Q: What chemical problem does this site pose?

A: The target, a VOC domain-containing protein from Streptomyces, presents a loop that mixes acidic and basic side chains, next to strands bearing hydrophobic ones. An antibody Fv has to satisfy the charges while fitting against the nonpolar surface. All structures and outcomes here are computed, not measured in experiments.

Q: These are the starting sequences.

Target: MPLQMELVAITLDCPDPLALAAFYQQATGFEPHPKSDAEFAGLNREDGLFIGFQRVEDYRAPSWPGQIVLQQLHICFKVVESLDEAEARLLELGAGKPDHQPHGDRARVLTDPAGHPFCIDTR

Antibody: VH: EVQLQQSGAELVRAGSSVKMSCKASGYTFTSYIINWVKQRPGQGLEWIGYIRPRSGYTKYNEKFKGKTTLTVDKSSSTAYMQLRSLTSEDSAVYFCARDERGTFLSRFDYWGQGTTLTVSS VL: DISMTQGTSSLSARLGDRVTISCRASQDVKNYVNWYQQKPDGTVSLLIYYTNKLRSGVPSRFSGSGSGTDYSLTISTLEQEDIATYFCQQDYYLPLTFGGGTKLEIK

Co-folded model of the target and the binder:
């Protein structure tokens, strides 16, 4: 039988937790956890999911889609804006856009300031 | 068995400094935050601050900034708290307490036995 | 700073009584409330975390409840070993803050 489990948190490695949390805060509006610091920061969603950012020494950004430095995971955000509008805003906030775009018109892949790939999707 | 063993009681003169210790055993010292808490006689508990032993990163209650310095020695699994410019208001029992790393649930699951500081004029 | 107010500083009850200790936060602390027990010899132990989660090894007669600004600790059937001072603590905002304590005595 399955265990009684809840997904309560996901955590990304990064070189600068406060800066990465600020990027996602500006992008999502999720509430910063007041105990965020230079070693570990995070954001709360109203439903209880916590998105954490852990400082690691000698951080190496993912090389996605290359496999030299593997992505840690691939978050996908549903957006209500058009993909063009959402992408433009995220680029202003400090996101990057990799050349590899495997989803055509359905979704776009961007990278956060620590180099983690993530998707925006209108579904 | 997780234990936090604190140094013994201190009687010190006003104006001096004191450094007390909190030795951890029974767990991986660098995996948990150490908090410090003040309890004055007949009063409640005040949070002083914490230290992350792996990096030495500290966070202080603003009330204690400038009064307190938190440090660790990873090789001996020991956390230290130094109080400076002592006054009678610093007379209290001081606790160290363990906290989980990587979460914001600051549940102090293990506490030291406390160090009593008495500051004489 | 978030103040945590325990409205009763001292409480007497009989063995076997149901005892409830209340705690009020000055603003919503998102259920990030812990309860600690300090025995007469000064030793401090965690009882309850995140409002209602019982620490492993703590007797089931202890329970916690609340939300928003109002929280409580309940001892369903008071025992002699429960003589202690009980502190609530919020752990959502910095600085971390504690209630003033409720000293529980058996009459």
């Amino acid at each position: 039988m399955p265990l009684q489990m809840e997904l309560v948190a996901i955590t990304l490695d990064c070189p600068d937790p406060l800066a990465l949390a600020a990027f996602y805060q500006q992008a999502t509006g999720f509430e910063p956890h007041p105990k965020s610091d230079a070693e570990f920061a995070g954001l709360n969603r109203e439903d209880g999911l916590f998105i954490g950012f852990q400082r690691v020494e000698d951080y190496r950004a993912p090389s996605w889609p290359g496999q030299i430095v593997l992505q840690q995971l691939h978050i996908c955000f549903k957006v209500v804006e058009s993909l063009d509008e959402a992408e433009a805003r995220l680029l202003e906030l400090g996101a990057g856009k990799p050349d590899h775009q495997p989803h055509g018109d359905r979704a776009r892949v961007l990278t956060d300031p620590a180099g983690h790939p993530f998707c925006i999707d209108t579904r | 068995e997780v234990q936090l063993q604190q140094s013994g009681a201190e009687l010190v003169r006003a104006g001096s400094s004191v450094k007390m210790s909190c030795k951890a055993s029974g767990y991986t010292f660098t995996s948990y935050i150490i908090n410090w808490v003040k309890q004055r006689p007949g009063q409640g508990l005040e949070w002083i601050g914490y230290i992350r032993p792996r990096s030495g990163y500290t966070k202080y209650n603003e009330k204690f900034k400038g009064k307190t310095t938190l440090t660790v020695d990873k090789s001996s699994s020991t956390a230290y708290m130094q109080l400076r410019s002592l006054t009678s208001e610093d007379s209290a029992v001081y606790f160290c307490a363990r906290d989980e790393r990587g979460t914001f649930l600051s549940r102090f699951d293990y506490w030291g036995q406390g160090t009593t500081l008495t500051v004489s004029s | 700073d978030i103040s945590m107010t325990q409205g009763t500083s001292s409480l007497s009850a009989r063995l076997g009584d149901r005892v409830t200790i209340s705690c009020r936060a000055s603003q919503d602390v998102k259920n990030y409330v812990n309860w600690y027990q300090q025995k007469p010899d000064g030793t401090v132990s965690l009882l309850i975390y995140y409002t209602n989660k019982l620490r492993s090894g703590v007797p089931s007669r202890f329970s916690g409840s609340g939300s928003g600004t109002d929280y409580s600790l309940t001892i369903s059937t008071l025992e002699q070993e429960d003589i202690a001072t009980y502190f609530c603590q919020q752990d959502y905002y910095l600085p971390l803050t504690f209630g003033g304590g409720t000293k529980l005595e058996i009459k």

How do they meet?

A: Numbering is sequential along each chain. Antibody residues carry HC (heavy chain) or LC (light chain), and unprefixed residues are the target's. CDR-H2 faces D37 and E39, CDR-H3 reaches K35, F40 and F50, and CDR-L3 lies along H33, P34 and K35.

Q: The first candidate has HC S106->D, LC Y32->M and LC Y92->M. The serine hydrogen-bonds to K35, LC Y32 grazes H33, and LC Y92 rests on H33 and P34. What happens?

A: Predicted affinity is about the same, so the start remains the current lead. HC D106 forms a salt bridge with K35, LC M92 keeps only P34, and LC M32 has no lasting contact. The new charge pair may offset the lost packing.

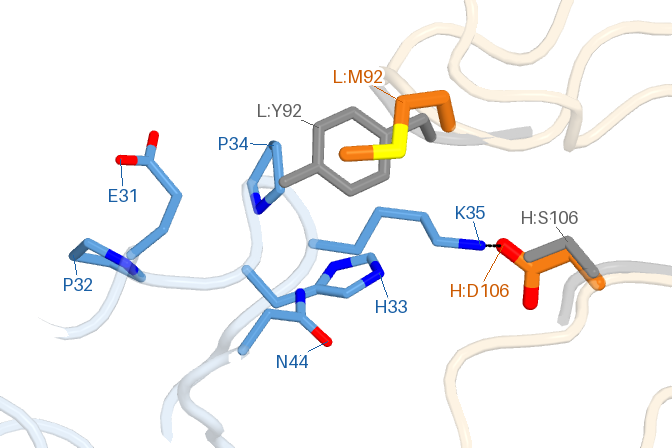
LC Y92->M and HC S106->D near target H33, P34 and K35, with old side chains gray, new ones orange and target residues blue. Only one of the repeated predictions is pictured each time, with dashes for its possible hydrogen bonds; only those that persist from model to model count as bonds in the text.

Q: What about HC S55->L, HC F104->Y and LC Y93->V? HC S55 hydrogen-bonds to E39, and LC Y93 leans on P34. HC F104 nestles among H33, K35, S36, F40, A41, G42 and F50, its backbone bonded to K35.

A: Computed binding goes down sharply, and no reliable pose emerges. Leucine cannot supply the serine's hydrogen bond, and a tyrosine hydroxyl may fit poorly beside F40 and F50, but the effects cannot be separated.

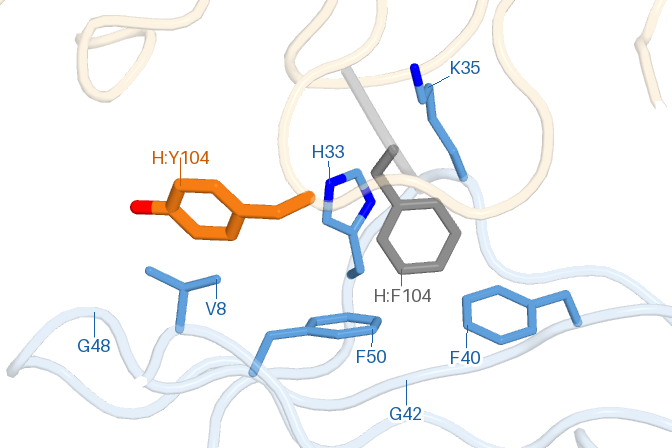
HC F104->Y, overlaid on the earlier pose, near target H33, K35, F40 and F50.

Q: Take HC R52->Y with HC F104->L. The arginine forms a salt bridge with D37 and lies against E39, while the phenylalanine sits between H33 and F50.

A: The pair is predicted to boost binding, and this becomes the current lead. HC Y52 hydrogen-bonds to D37 and packs against D37 and E39. HC L104 retains H33, K35, F40, F50 and the backbone bond. Tyrosine may cover the acidic loop better, or leucine may settle more easily; either could account for the gain.

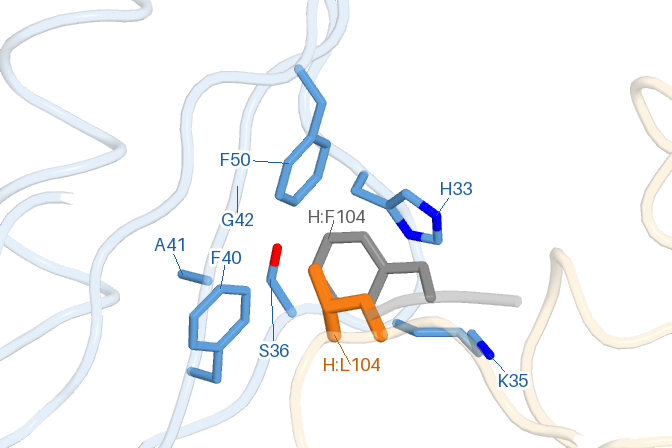
HC F104->L among target H33, K35, F40 and F50.

Q: How do HC S55->W, HC T103->F and LC D91->Y fare? HC S55 bonds to E39, HC T103 has no stable contact, and LC D91 makes a backbone hydrogen bond with K35.

A: Predicted affinity is far lower, with no dependable placement of the antibody. Large aromatic rings replacing small polar groups may crowd the interface, and the acid near K35 is gone.

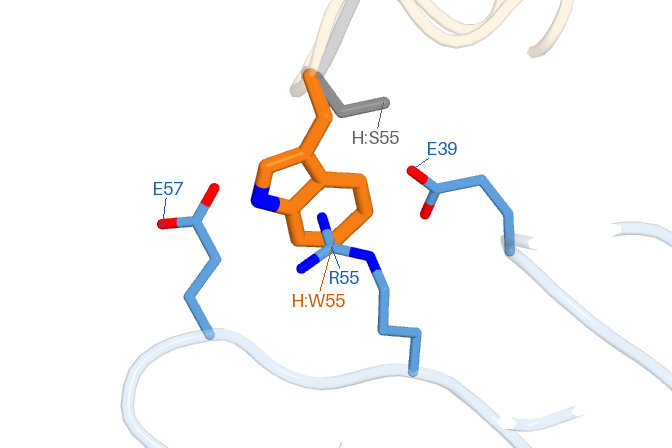
HC S55->W, overlaid on the earlier pose, near target E39, R55 and E57.

Q: Consider HC Y57->D and HC G102->F. The tyrosine lies across D37, A38 and E39, and the glycine brushes F40 and Q54.

A: Computed binding goes down. HC D57 puts a negative charge near E39, and HC F102 only skims A9. HC R101 gains a salt bridge with D37 and HC T103 reaches F50, but these apparently cannot repay the repulsion and lost aromatic packing.

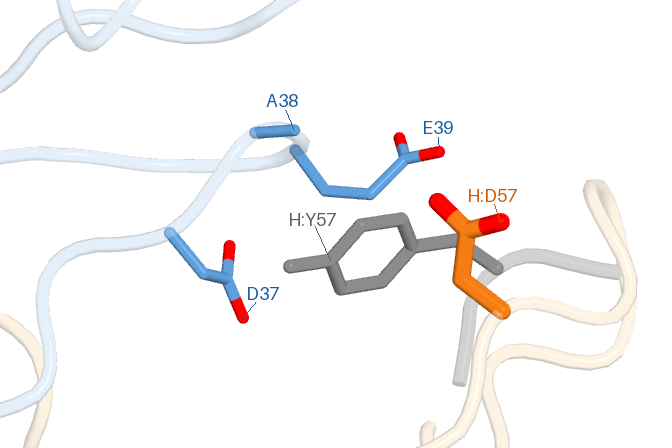
HC Y57->D beside target D37, A38 and E39.

Q: And HC S106->Q, LC Y92->N and LC L94->D? The serine bonds to K35, the tyrosine covers H33 and P34, and the leucine presses against K35.

A: These are predicted to diminish binding greatly, leaving the pose uncertain. Lysine has a long hydrocarbon stem, so swapping its leucine neighbor for an acid may cost more than charge attraction returns. The other mutations could also contribute.

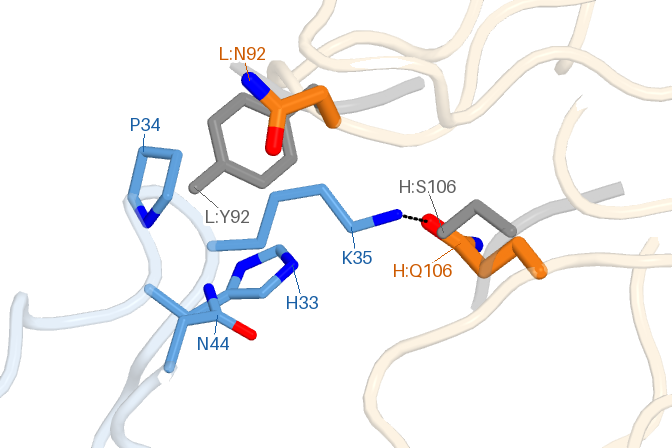
LC Y92->N and HC S106->Q near target H33, P34 and K35.

Q: Suppose HC Y52->R joins HC T103->I and LC D91->E. HC Y52 engages D37 and E39, HC T103 lacks a steady partner, and LC D91 bonds to K35 through the backbone.

A: Predicted affinity is lower. HC R52 regains its salt bridge with D37, and LC E91 adds one with K35. HC I103 packs against H33, K35, F40 and F50, while HC L104 loses H33 and K35, backbone bond included. The isoleucine seems to displace its neighbor, a cost the salt bridges may not cover.

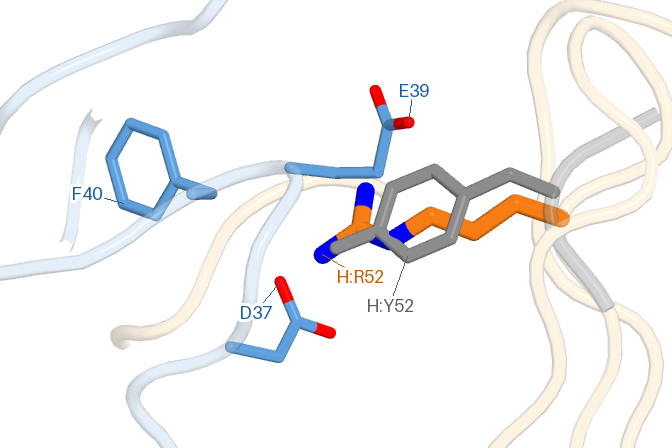
HC Y52->R near target D37, E39 and F40.

Q: What comes of HC S55->N, HC Y57->F and HC L104->I? The serine bonds to E39, the tyrosine spans D37 to E39, and the leucine contacts H33, K35, F40 and F50.

A: Computed binding goes down steeply, and the complex has no trustworthy pose. The mutations look conservative, but isoleucine branches closer to the backbone than leucine and might disturb the bond to K35. The responsible mutation is unresolved.

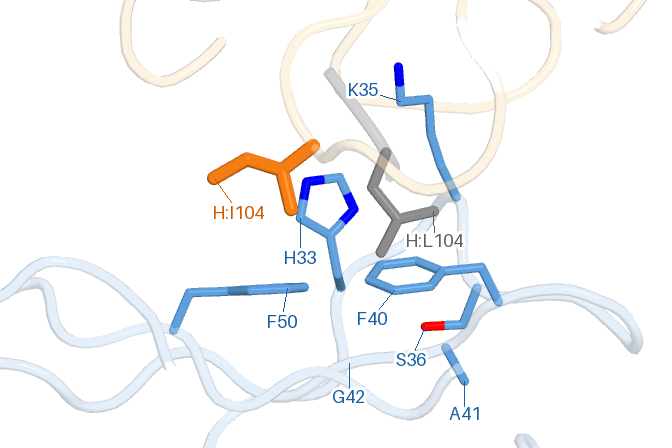
HC L104->I among target H33, K35, F40 and F50.

Q: Another candidate pairs HC Y57->K with HC T103->A. The tyrosine rests on D37, A38 and E39; the threonine makes no consistent contact.

A: This is predicted to diminish binding. HC K57 forms a salt bridge with E39 but approaches the positive R55 and gives up D37 and A38. HC A103 stays unengaged. With both charges faring poorly at HC position 57, the ring's broad surface probably matters.

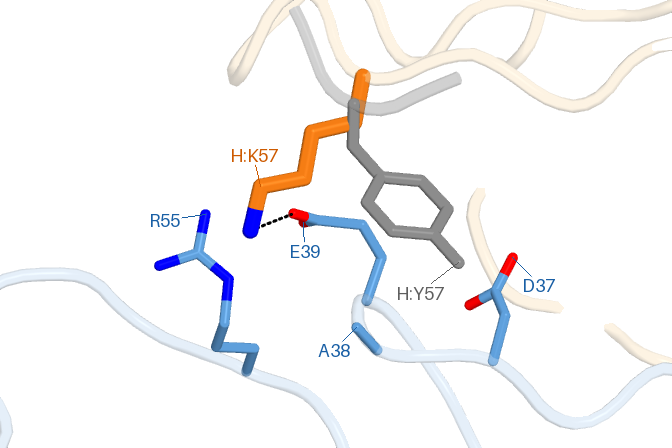
HC Y57->K near target D37, A38, E39 and R55.

Q: What of HC T103->L, LC Y32->Q and LC Y92->Q? Neither HC T103 nor LC Y32 holds a steady contact in the current lead, and LC Y92 packs against H33 and P34.

A: Predicted affinity is higher, and all three mutations pass into the current lead. HC L103 settles against A9 and F50, and LC Q32 hydrogen-bonds to H33. LC Q92 only brushes H33, P34 and K35. Putting idle positions to work plausibly outweighs the lost ring.

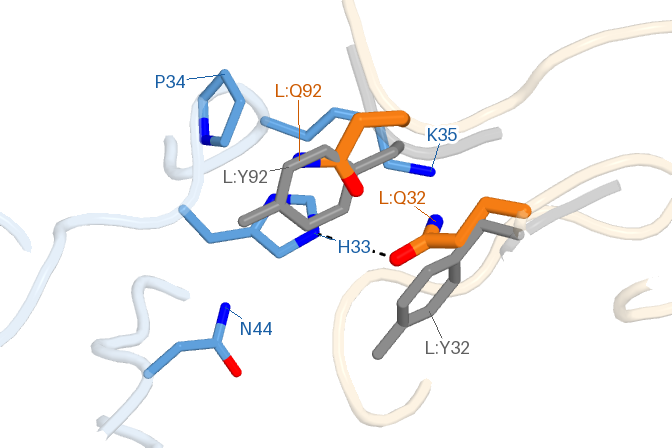
LC Y92->Q and LC Y32->Q near target H33, P34 and K35.

Q: How about LC D91->W and LC Y93->L? The aspartate has its backbone bond to K35, and the tyrosine lies on P34.

A: Computed binding goes down a long way, without a credible pose. Tryptophan may be too bulky beside K35, and leucine lacks the flat face that suits packing against proline.

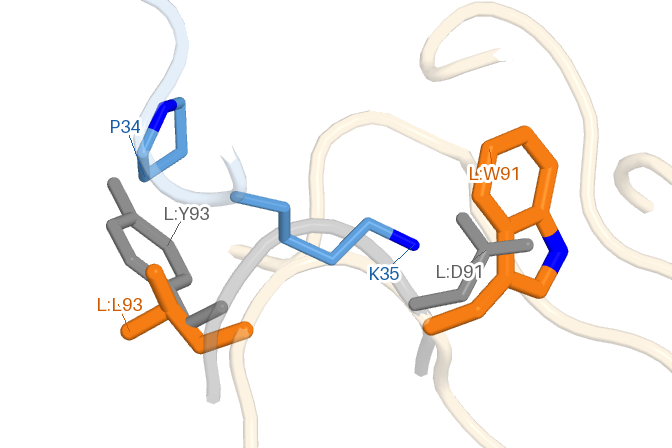
LC Y93->L and LC D91->W near target P34 and K35.

Q: Take HC L105->R and HC S106->D. The leucine grazes K35, and the serine hydrogen-bonds to it.

A: Predicted affinity is essentially unchanged, so neither is kept. HC D106 again forms a salt bridge with K35, which HC R105 only skims. An exposed salt bridge may offer little over the existing hydrogen bond.

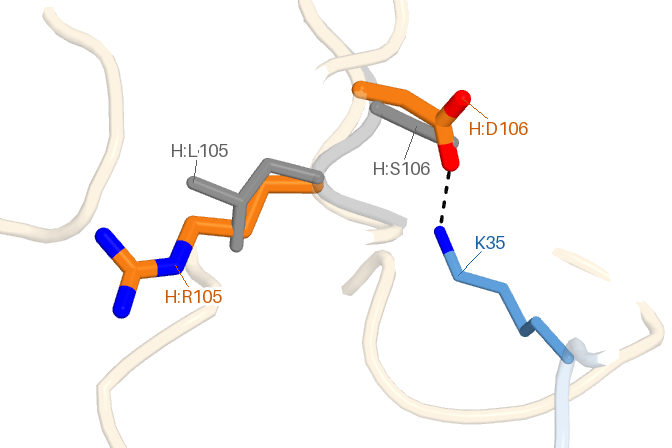
HC S106->D and HC L105->R beside target K35.

Q: What follows from HC L104->V, HC L105->G and LC D91->E? HC L104 packs against H33, K35, F40 and F50, HC L105 brushes K35, and both HC L104 and LC D91 make backbone bonds with K35.

A: Predicted affinity is much lower. HC V104 reaches only F50, and HC G105 has no lasting contact. HC L103 moves off A9 toward H33, K35 and F40, and LC Q32 loses its bond to H33. LC E91 adds a salt bridge with K35, but the shorter valine and flexible glycine probably let CDR-H3 slip.

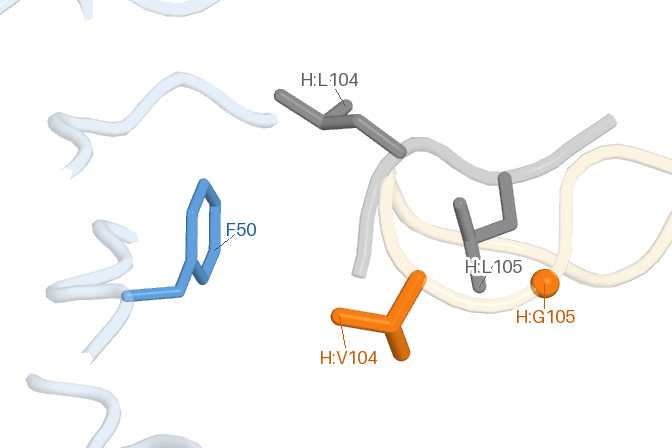
HC L104->V and HC L105->G near target F50, with the earlier antibody overlaid on the new pose.

Q: Consider HC G102->L, HC L103->H and LC Q92->Y. The glycine grazes F40, the leucine rests on A9 and F50, and the glutamine lightly meets H33, P34 and K35.

A: Computed binding goes up, making this the current lead. LC Y92 packs against H33 and P34 again and hydrogen-bonds to E31. HC H103 keeps A9 and F50. The restored ring is a plausible contributor, while contacts reveal no role for HC L102, which has no steady partner.

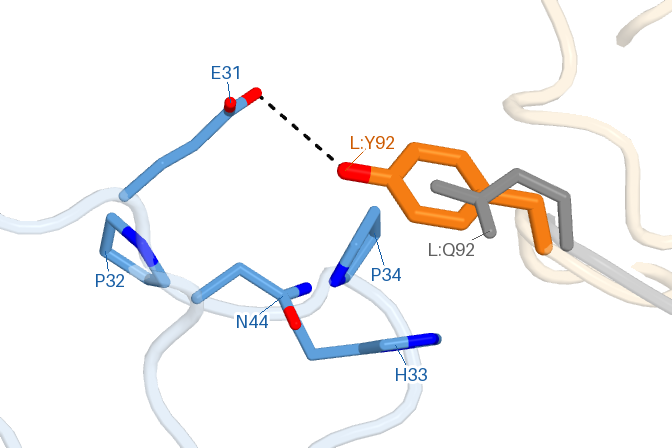
LC Q92->Y near target E31, H33 and P34.

Q: And HC Y52->P, HC R101->W and LC Y93->I? HC Y52 engages D37 and E39, HC R101 sits near the similarly charged K35, and LC Y93 lies on P34.

A: The combination is predicted to diminish binding severely. LC I93 keeps P34, but neither HC P52 nor HC W101 holds the target. HC Y50 and HC Y57 lose D37, and HC S55 loses E39, although HC K59 gains a salt bridge with D37. Proline likely distorts CDR-H2.

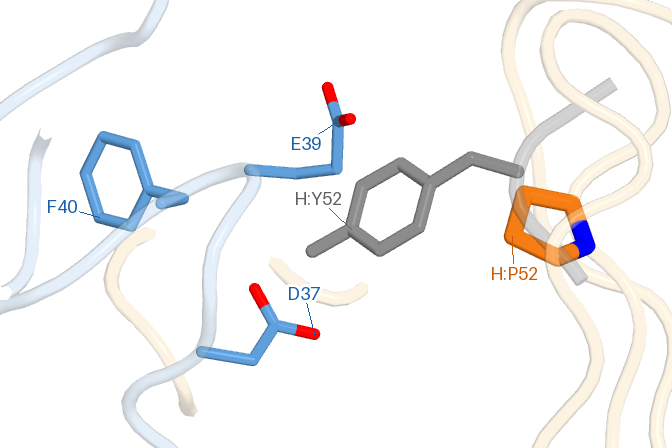
HC Y52->P near target D37, E39 and F40.

Q: Which design comes out best?

A: The one carrying HC R52->Y, HC G102->L, HC T103->H, HC F104->L and LC Y32->Q. Its predicted affinity is far higher than the start's, with a confidently modelled interface.

Final antibody: VH: EVQLQQSGAELVRAGSSVKMSCKASGYTFTSYIINWVKQRPGQGLEWIGYIYPRSGYTKYNEKFKGKTTLTVDKSSSTAYMQLRSLTSEDSAVYFCARDERLHLLSRFDYWGQGTTLTVSS VL: DISMTQGTSSLSARLGDRVTISCRASQDVKNQVNWYQQKPDGTVSLLIYYTNKLRSGVPSRFSGSGSGTDYSLTISTLEQEDIATYFCQQDYYLPLTFGGGTKLEIK

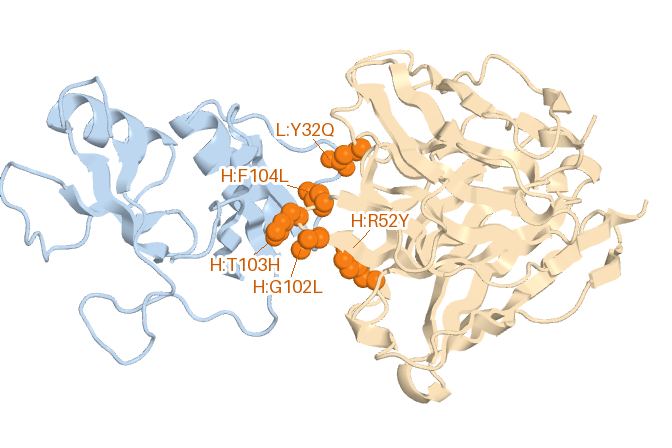
The whole final complex, with the target pale blue, the antibody pale orange and side chains that differ from the start as orange spheres.

Q: What does this target want from a binder?

A: The predictions favor neutral hydrogen-bond donors and aromatic surface against D37 and E39, from HC Y50, HC Y52, HC S55 and HC Y57. They favor leucine at HC position 104, packed among H33, K35, F40 and F50 with its backbone bonded to the loop, and histidine or leucine at HC position 103 against A9 and F50. K35 is held by HC S106, LC D91 and LC L94, while LC Q32, LC Y92 and LC Y93 supply hydrogen bonds and rings along E31, H33 and P34.

Because mutations come in groups, the cautions are inferences. The predictions argue against larger residues at HC position 55 or LC position 91, charge at HC position 57, proline at HC position 52, and valine, isoleucine or tyrosine at HC position 104. No candidate that adds a salt bridge improves predicted binding, so preserving shape and existing hydrogen bonds looks more promising than adding charge.